# Mutations of a minibinder against a Microbulbifer STAS/SEC14 domain-containing protein

Target sequence: MPSSIEPLGEPVQEKAVSFQVRFNAATRVVNIGFFDRVDGAEKHAAVRQVAEKYGHLHPLLVLADVRKADIQMSLEERRALGSYIAHLPGISQGRFAVLHAPEYNANVVIDSAARKEGLALMEFVTEQAAEHWLIGDEH

Starting binder sequence: MSIKEQADRIREELGNDNYGVEYAEEDGEPLFAFYVVDEDDPEEILKEQAKFREIVKRVKAENQ

Predicted structure:
């Protein structure tokens, strides 16, 4: 007689989402929240989603919140992602604020690589400062 | 010591112009941020961020 019983525990029906992309129409800021374990595939997916959905915006304003992120990427993967972001059509013209936990920027290697290759990127520890920089016209 | 003066001290103790220190205040708490100005080696970046965190802990404790 064939088995018709489901013997296993709960399968993961979908991968846990480790990022969320939201557009704030009032400020025109694209918000990417990263949380929990975030691997390279998830980082690339977030960046590609922003490029596809919002890469037409002029200006493109992005707030990347990594305060609750545990980055699961090798150092070379992090450097390579930074370089990738800096040259990705639709993204490379954007203005990026990275919001990180005080005294510890989980994104520091990614940020450094991207900025070195010309991405307009600044790091912040308060949401207010990040939004002010993104929306403001001067420095 | 003001928050700006604490940041200046942290920056001086770090002693490395390839990295920067910024500050902010939230609910009366000093917050300090570390950023890279000019360094290509990810291992050096992580090492320097660890040094920054150690300095910040000491400076904040001394200004309680």
């Amino acid at each position: 007689m064939p088995s018709s019983i489901e013997p296993l525990g709960e399968p993961v029906q979908e991968k846990a989402v480790s990022f969320q992309v939201r557009f704030n129409a009032a400020t025109r800021v694209v918000n990417i929240g990263f949380f929990d374990r975030v691997d390279g595939a998830e980082k690339h997916a977030a960046v590609r989603q922003v490029a596809e959905k919002y890469g037409h915006l002029h200006p493109l304003l992005v707030l990347a919140d990594v305060r609750k992120a545990d980055i699961q990427m090798s150092l070379e993967e992090r450097r390579a992602l930074g370089s990738y972001i800096a040259h990705l059509p639709g993204i490379s013209q954007g203005r990026f604020a990275v919001l990180h936990a005080p005294e510890y920027n989980a994104n520091v290697v990614i940020d450094s690589a991207a900025r070195k290759e010309g991405l307009a990127l600044m790091e912040f520890v308060t949401e207010q400062a990040a939004e002010h920089w993104l929306i403001g016209d001067e420095h | 010591m003001s928050i700006k003066e604490q940041a200046d001290r942290i920056r001086e103790e770090l002693g490395n112009d390839n990295y920067g220190v910024e500050y902010a205040e939230e609910d009366g708490e000093p917050l300090f941020a570390f950023y890279v100005v000019d360094e290509d080696d990810p291992e050096e970046i992580l090492k320097e961020q660890a040094k920054f965190r150690e300095i910040v802990k000491r400076v904040k404790a001394e200004n309680q």

The target was a STAS/SEC14 domain-containing protein from Microbulbifer, possibly one domain of it. Its site comprised helical residues (L75, V108, V109, S112, R115, K116), strand residues (E123, F124) and loop residues (H100, P102 to N105, V125, T126).

The 64-residue binder initially engaged it mainly through its second strand and second helix. On the strand, L31 lay against target P102 and V125, F32 formed a backbone hydrogen bond with target E103, and F34 met target V108. On the helix, P42, I45 and L46 covered the hydrophobic patch of target L75, V108 and V109. Salt bridges joined binder D40 to target K116 and binder K60 to target E103.

All structures and changes in binding described here were computed, not measured.

## Candidate 1: E39D/I45L/K60R

Relative to the starting design, E39D/I45L/K60R was predicted to be strongly deleterious. Binder E39 had grazed target S112, I45 had rested on target V108, and K60 had paired with target E103. The mutant could not be placed reliably. Altered branching at position 45 may have spoiled the hydrophobic fit, but no mutation was isolated.

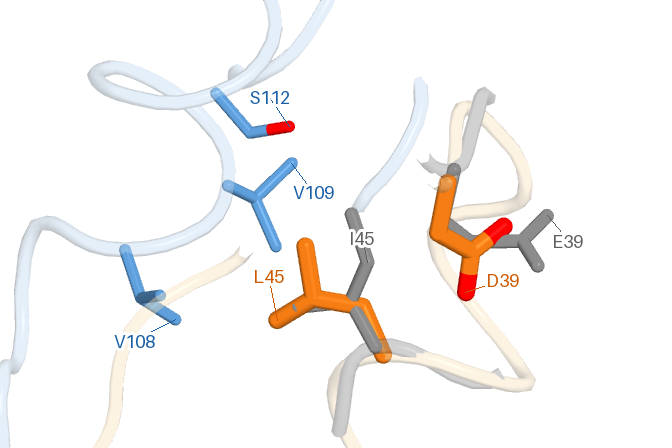
Binder I45L and E39D near target V108, V109 and S112, with old side chains gray, new ones orange and target residues blue. These views use one predicted model apiece and draw its polar contacts as dashes; the text counts only contacts that most of the models share.

## Candidate 2: G15D

G15D was predicted to be neutral. Neither glycine nor aspartate at this binder loop position kept contact with the target, which probably explains why the added charge was tolerated. The starting design remained the running best.

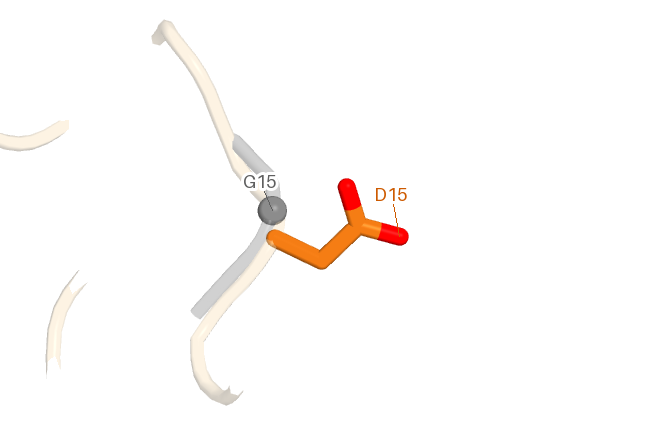
Binder G15D, with no target residue close enough to draw.

## Candidate 3: E29K/P30A/E48Y

Computed binding went up with E29K/P30A/E48Y. Binder P30 had brushed target E103, but none of the new residues touched the target consistently, so contacts did not explain the gain. Removing a strand proline or reducing negative charge could have acted indirectly. All three mutations were carried forward as the running best.

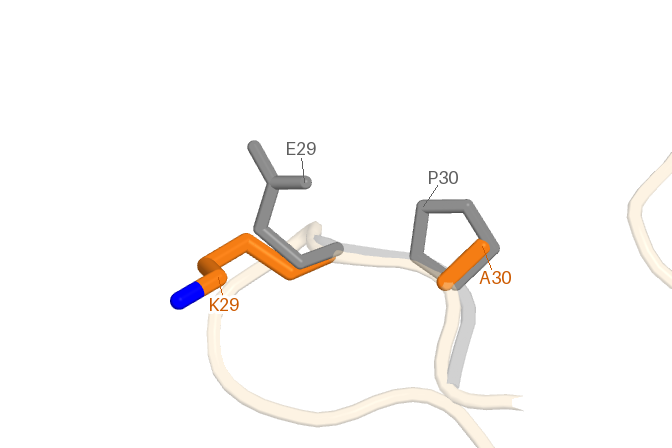
Binder P30A and E29K, with no target residue within drawing range.

## Candidate 4: E26R/V36L/I45V/F52Y

E26R/V36L/I45V/F52Y was computed to be highly unfavorable. In the running best, binder E26 on the first strand met target T126, while V36 lay against target S112 and hydrogen-bonded through its backbone to target R115. Binder I45 and F52 contacted target V108 and E103, respectively. No dependable complex emerged, and the charge reversal could not be separated from the changes in side-chain size.

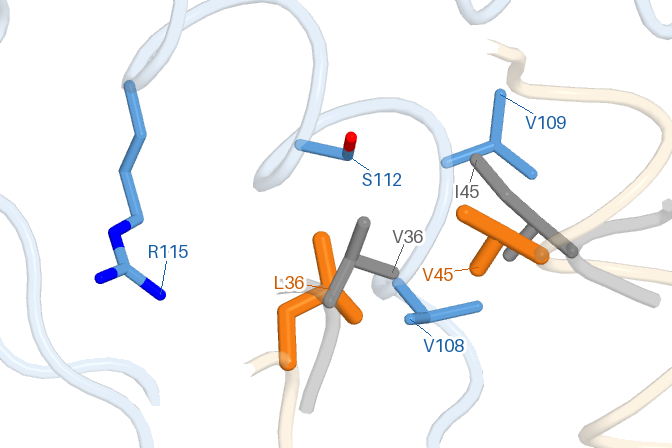
Binder V36L and I45V with target V108, V109, S112 and R115.

## Candidate 5: Y23F/A33S/Y35S

Y23F/A33S/Y35S left computed binding essentially unchanged and was not retained. Binder position 23, on the first strand, had no persistent target contact with either ring. On the second strand, the serines kept the marginal contacts of their predecessors: position 33 with target H100 and V125, and position 35 with target E123. The ring of binder Y35 thus appeared dispensable.

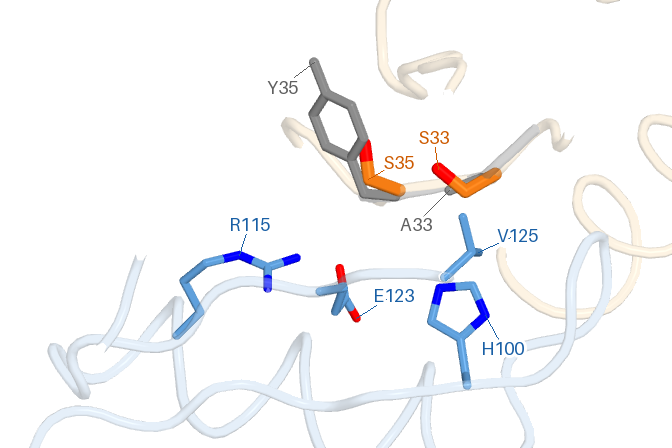
Binder A33S and Y35S with target H100, R115, E123 and V125.

## Candidate 6: D38W

D38W made the design less likely to bind, by the model. Binder D38 had lightly touched target K116, whereas tryptophan found no stable partner, and nearby binder D40 also lost its packing against that lysine. A small acidic residue plausibly suited this loop, beside a positive charge, better than a bulky aromatic one.

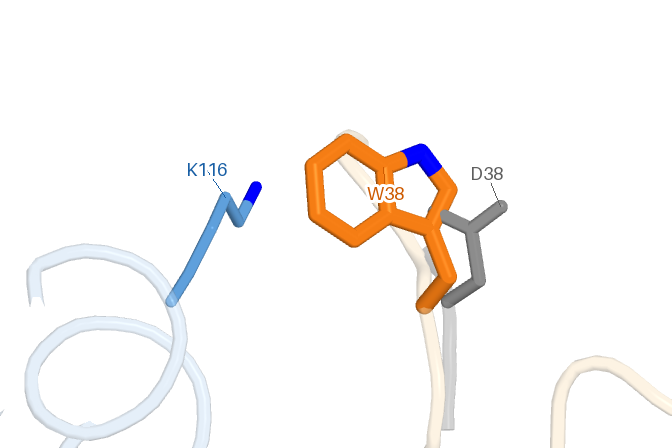
Binder D38W beside target K116.

## Candidate 7: E26S/L31I/Y35F

With E26S/L31I/Y35F, computed binding went down sharply. Binder I31 still met target P102 and V125, and F35 still skimmed target E123, but S26 lost the contact that glutamate had made with target T126. Serine may have been too short to reach, although a poorer fit of the β-branched isoleucine could not be excluded.

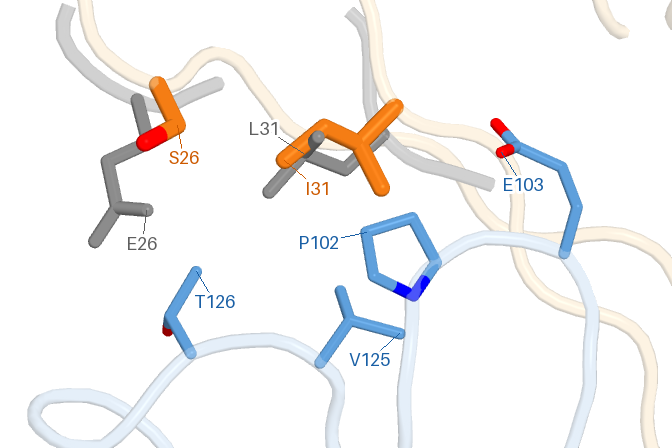
Binder L31I and E26S with target P102, E103, V125 and T126.

## Candidate 8: F32L/D38T/P42A/L46I

F32L/D38T/P42A/L46I was predicted to be deleterious. Binder L32 preserved the backbone bond to target E103, and A42 and I46 stayed on target L75 and V109. The losses clustered around the binder loop: T38 no longer reached target K116, D40 stopped packing on it, and V36 left target S112 and R115. A new contact between binder E39 and target K116 apparently did not compensate. As with D38W, replacing the aspartate may have disturbed the loop, though the other mutations could have contributed.

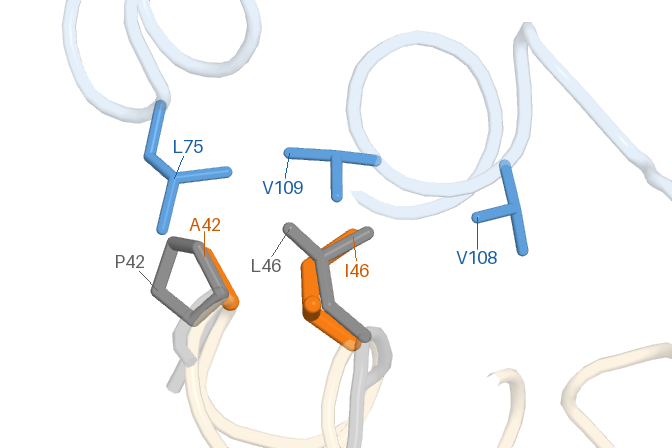
Binder L46I and P42A with target L75, V108 and V109.

## Candidate 9: E26K/V36I/E43Y

By the model, E26K/V36I/E43Y was far less likely to bind. The original binder residues had contacted target T126 (E26), S112 and R115 (V36), and L75 (E43). The mutant had no well-defined binding mode. As in candidate 4, a positive charge at position 26 accompanied a larger residue at 36, so either was suspect, as was the new tyrosine on the helix.

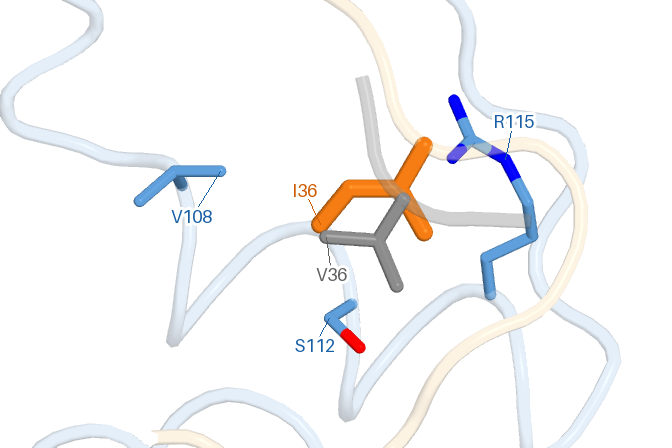
Binder V36I with target V108, S112 and R115.

## Candidate 10: L31S/F32K/Q49L/K60Y

L31S/F32K/Q49L/K60Y was predicted to be severely deleterious, and its position on the target was uncertain. Binder L31 had covered target P102 and V125, F32 and K60 had bonded to target E103, and Q49 had lain on target Y104 while hydrogen-bonding to the backbone of target N105. Serine offers little hydrophobic surface, leucine has no side-chain hydrogen bonding, and tyrosine cannot replace a salt bridge, so several losses may have combined.

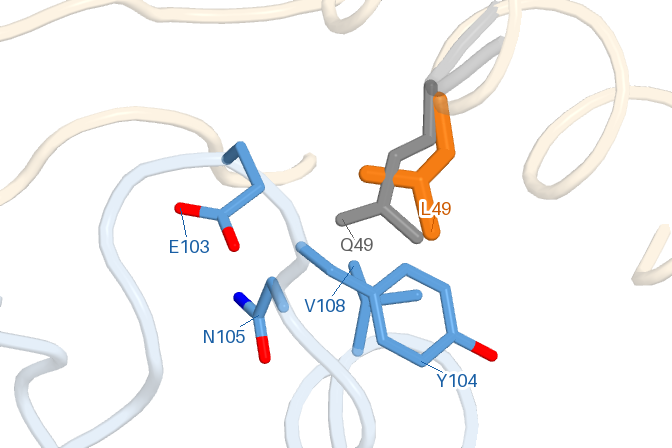
Binder Q49L with target E103, Y104, N105 and V108.

## Candidate 11: E26F/Y35I/I45E/K60R

Computed binding fell steeply with E26F/Y35I/I45E/K60R. These binder positions had faced target T126, E123, V108 and E103, respectively, but no trustworthy arrangement was found afterward. Placing a carboxylate against hydrophobic target V108 was one likely cost, and losing binder E26 was another.

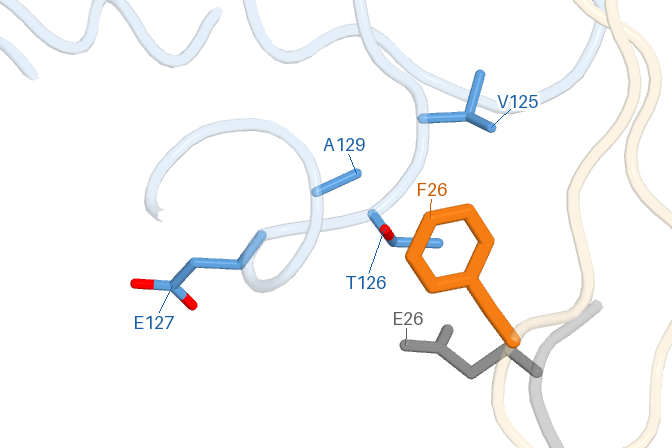
Binder E26F, laid onto the earlier design's pose, with target V125, T126, E127 and A129.

## Candidate 12: K29E/A30P/A50D

K29E/A30P/A50D was computed to be neutral and was not kept. None of these binder positions held a lasting target contact before or after. Because two mutations of candidate 3 were reversed without evident cost, E48Y became the likelier source of that earlier gain, provided A50D had not masked a loss.

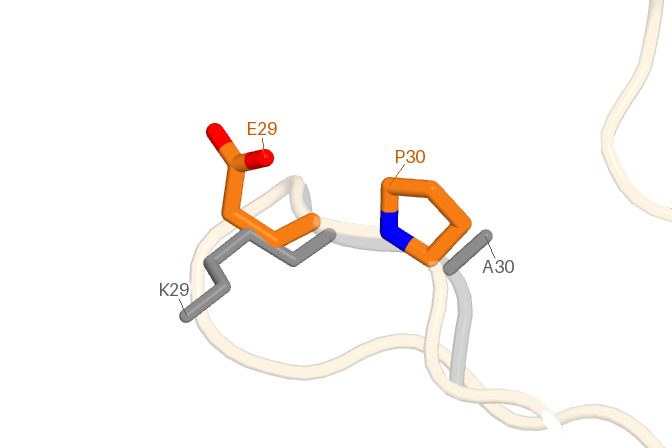
Binder A30P and K29E, with no target residue near enough to show.

## Candidate 13: F32V/F34L/L46R

F32V/F34L/L46R was computed to be strongly unfavorable. Binder F32 had paired with the backbone of target E103, F34 had covered target V108, and L46 had sat on target L75 and V109. The mutant yielded no convincing complex. Arginine was probably ill suited to this nonpolar patch, and removing both rings may also have weakened the binder's own packing.

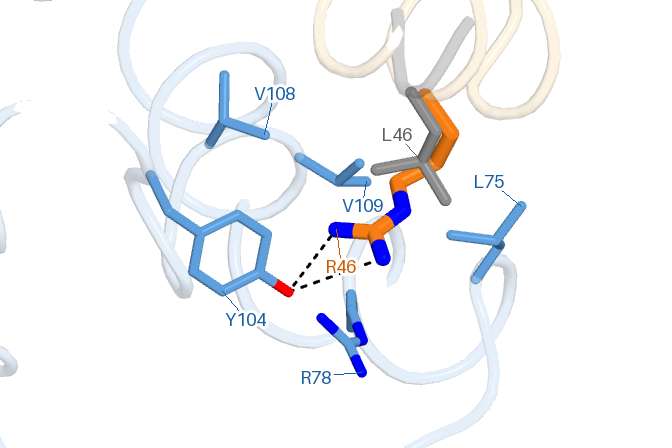
Binder L46R with target L75, R78, Y104, V108 and V109.

## Candidate 14: Y35F

Y35F alone was predicted to be neutral and was not adopted. With or without its hydroxyl, the binder's ring only grazed target E123. This pointed to E26S, L31I or both as the cause of the decline in candidate 7.

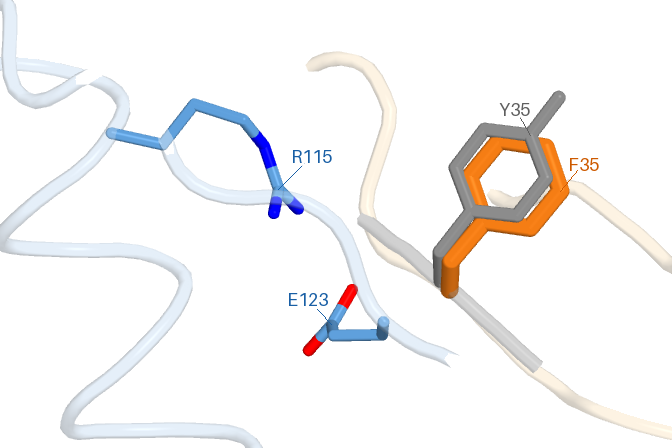
Binder Y35F with target R115 and E123.

## Candidate 15: A33S/Y35S/K60R

Computed binding held steady with A33S/Y35S/K60R, leaving candidate 3 as the running best. The binder serines again made only glancing contacts, and R60 preserved the salt bridge to target E103. Either basic residue seemed adequate, making K60R an unlikely explanation for candidates 1 and 11.

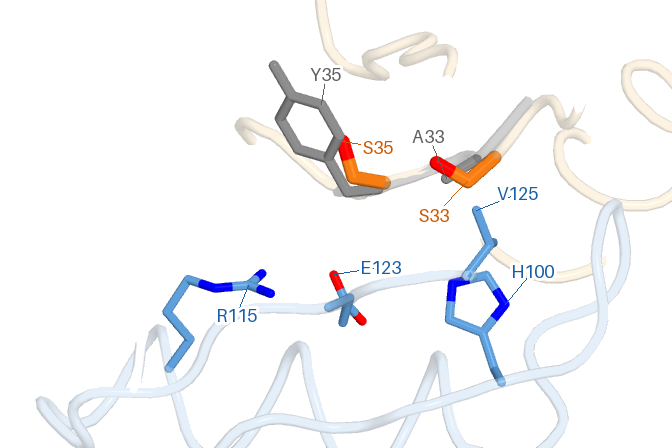
Binder A33S and Y35S beside target H100, R115, E123 and V125.

## Candidate 16: A33Q

A33Q was predicted to be beneficial. Alanine on the binder's second strand had scarcely reached target H100 and V125. Glutamine packed against both and hydrogen-bonded to target H100 and the backbone of target E123. Its longer side chain presumably delivered a polar group across a gap that alanine and serine could not span. This single mutation was added to the running best.

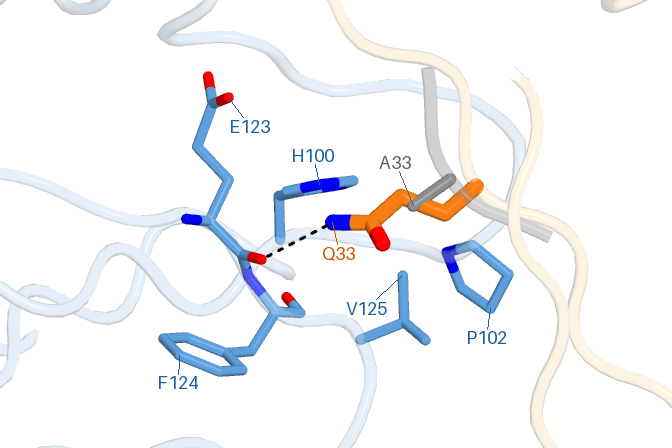
Binder A33Q with target H100, P102, E123, F124 and V125.

## Candidate 17: Y35K/Y48W/A50N/V56A

Y35K/Y48W/A50N/V56A was computed to be favorable and was retained. Binder K35 replaced a faint contact with a hydrogen bond to the backbone of target E123. On the binder helix, W48 still had no steady partner, N50 brushed target Y104, and A56 kept valine's contact with target E103. Binder F32 gained another hydrogen bond to target E103, and Q49 gained packing on target N105 and V108. Lysine's long, flexible donor may have helped, but no mutation could be credited alone.

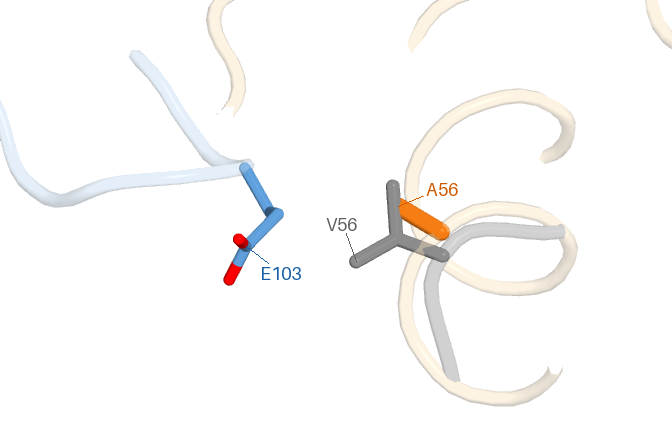
Binder V56A beside target E103.

## Final design: E29K/P30A/A33Q/Y35K/E48W/A50N/V56A

Candidate 17, which built on candidates 3 and 16, was the best overall. It was predicted to bind far better than the starting design, with a confidently modelled interface.

Final binder sequence: MSIKEQADRIREELGNDNYGVEYAEEDGKALFQFKVVDEDDPEEILKWQNKFREIAKRVKAENQ

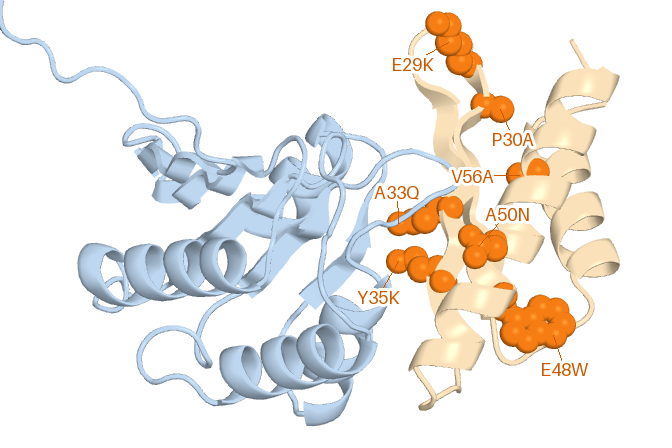
The final complex, with the target pale blue, the binder pale orange and side chains that differ from the start as orange spheres.

## What the predictions favor

The predictions favored a hydrophobic binder surface, with F34, P42, I45 and L46 over target L75, V108 and V109, and L31 over target P102 and V125. Around it, they favored polar groups with sufficient reach: binder Q33 for target H100 and the E123 backbone (the only isolated gain), Q49 for the target N105 backbone, and possibly K35. Target E103 was matched by the backbone of binder F32 and by lysine or arginine at binder position 60, and target K116 by an acidic binder loop containing D38 and D40.

The predictions argued against tryptophan at binder position 38 and, less directly, against charges at 45 or 46. Every candidate that replaced binder E26, L31, F32, V36, I45 or L46 lost predicted binding, even with conservative substitutions. Those mutations always came in combination, so keeping each residue is a precaution rather than a demonstrated requirement.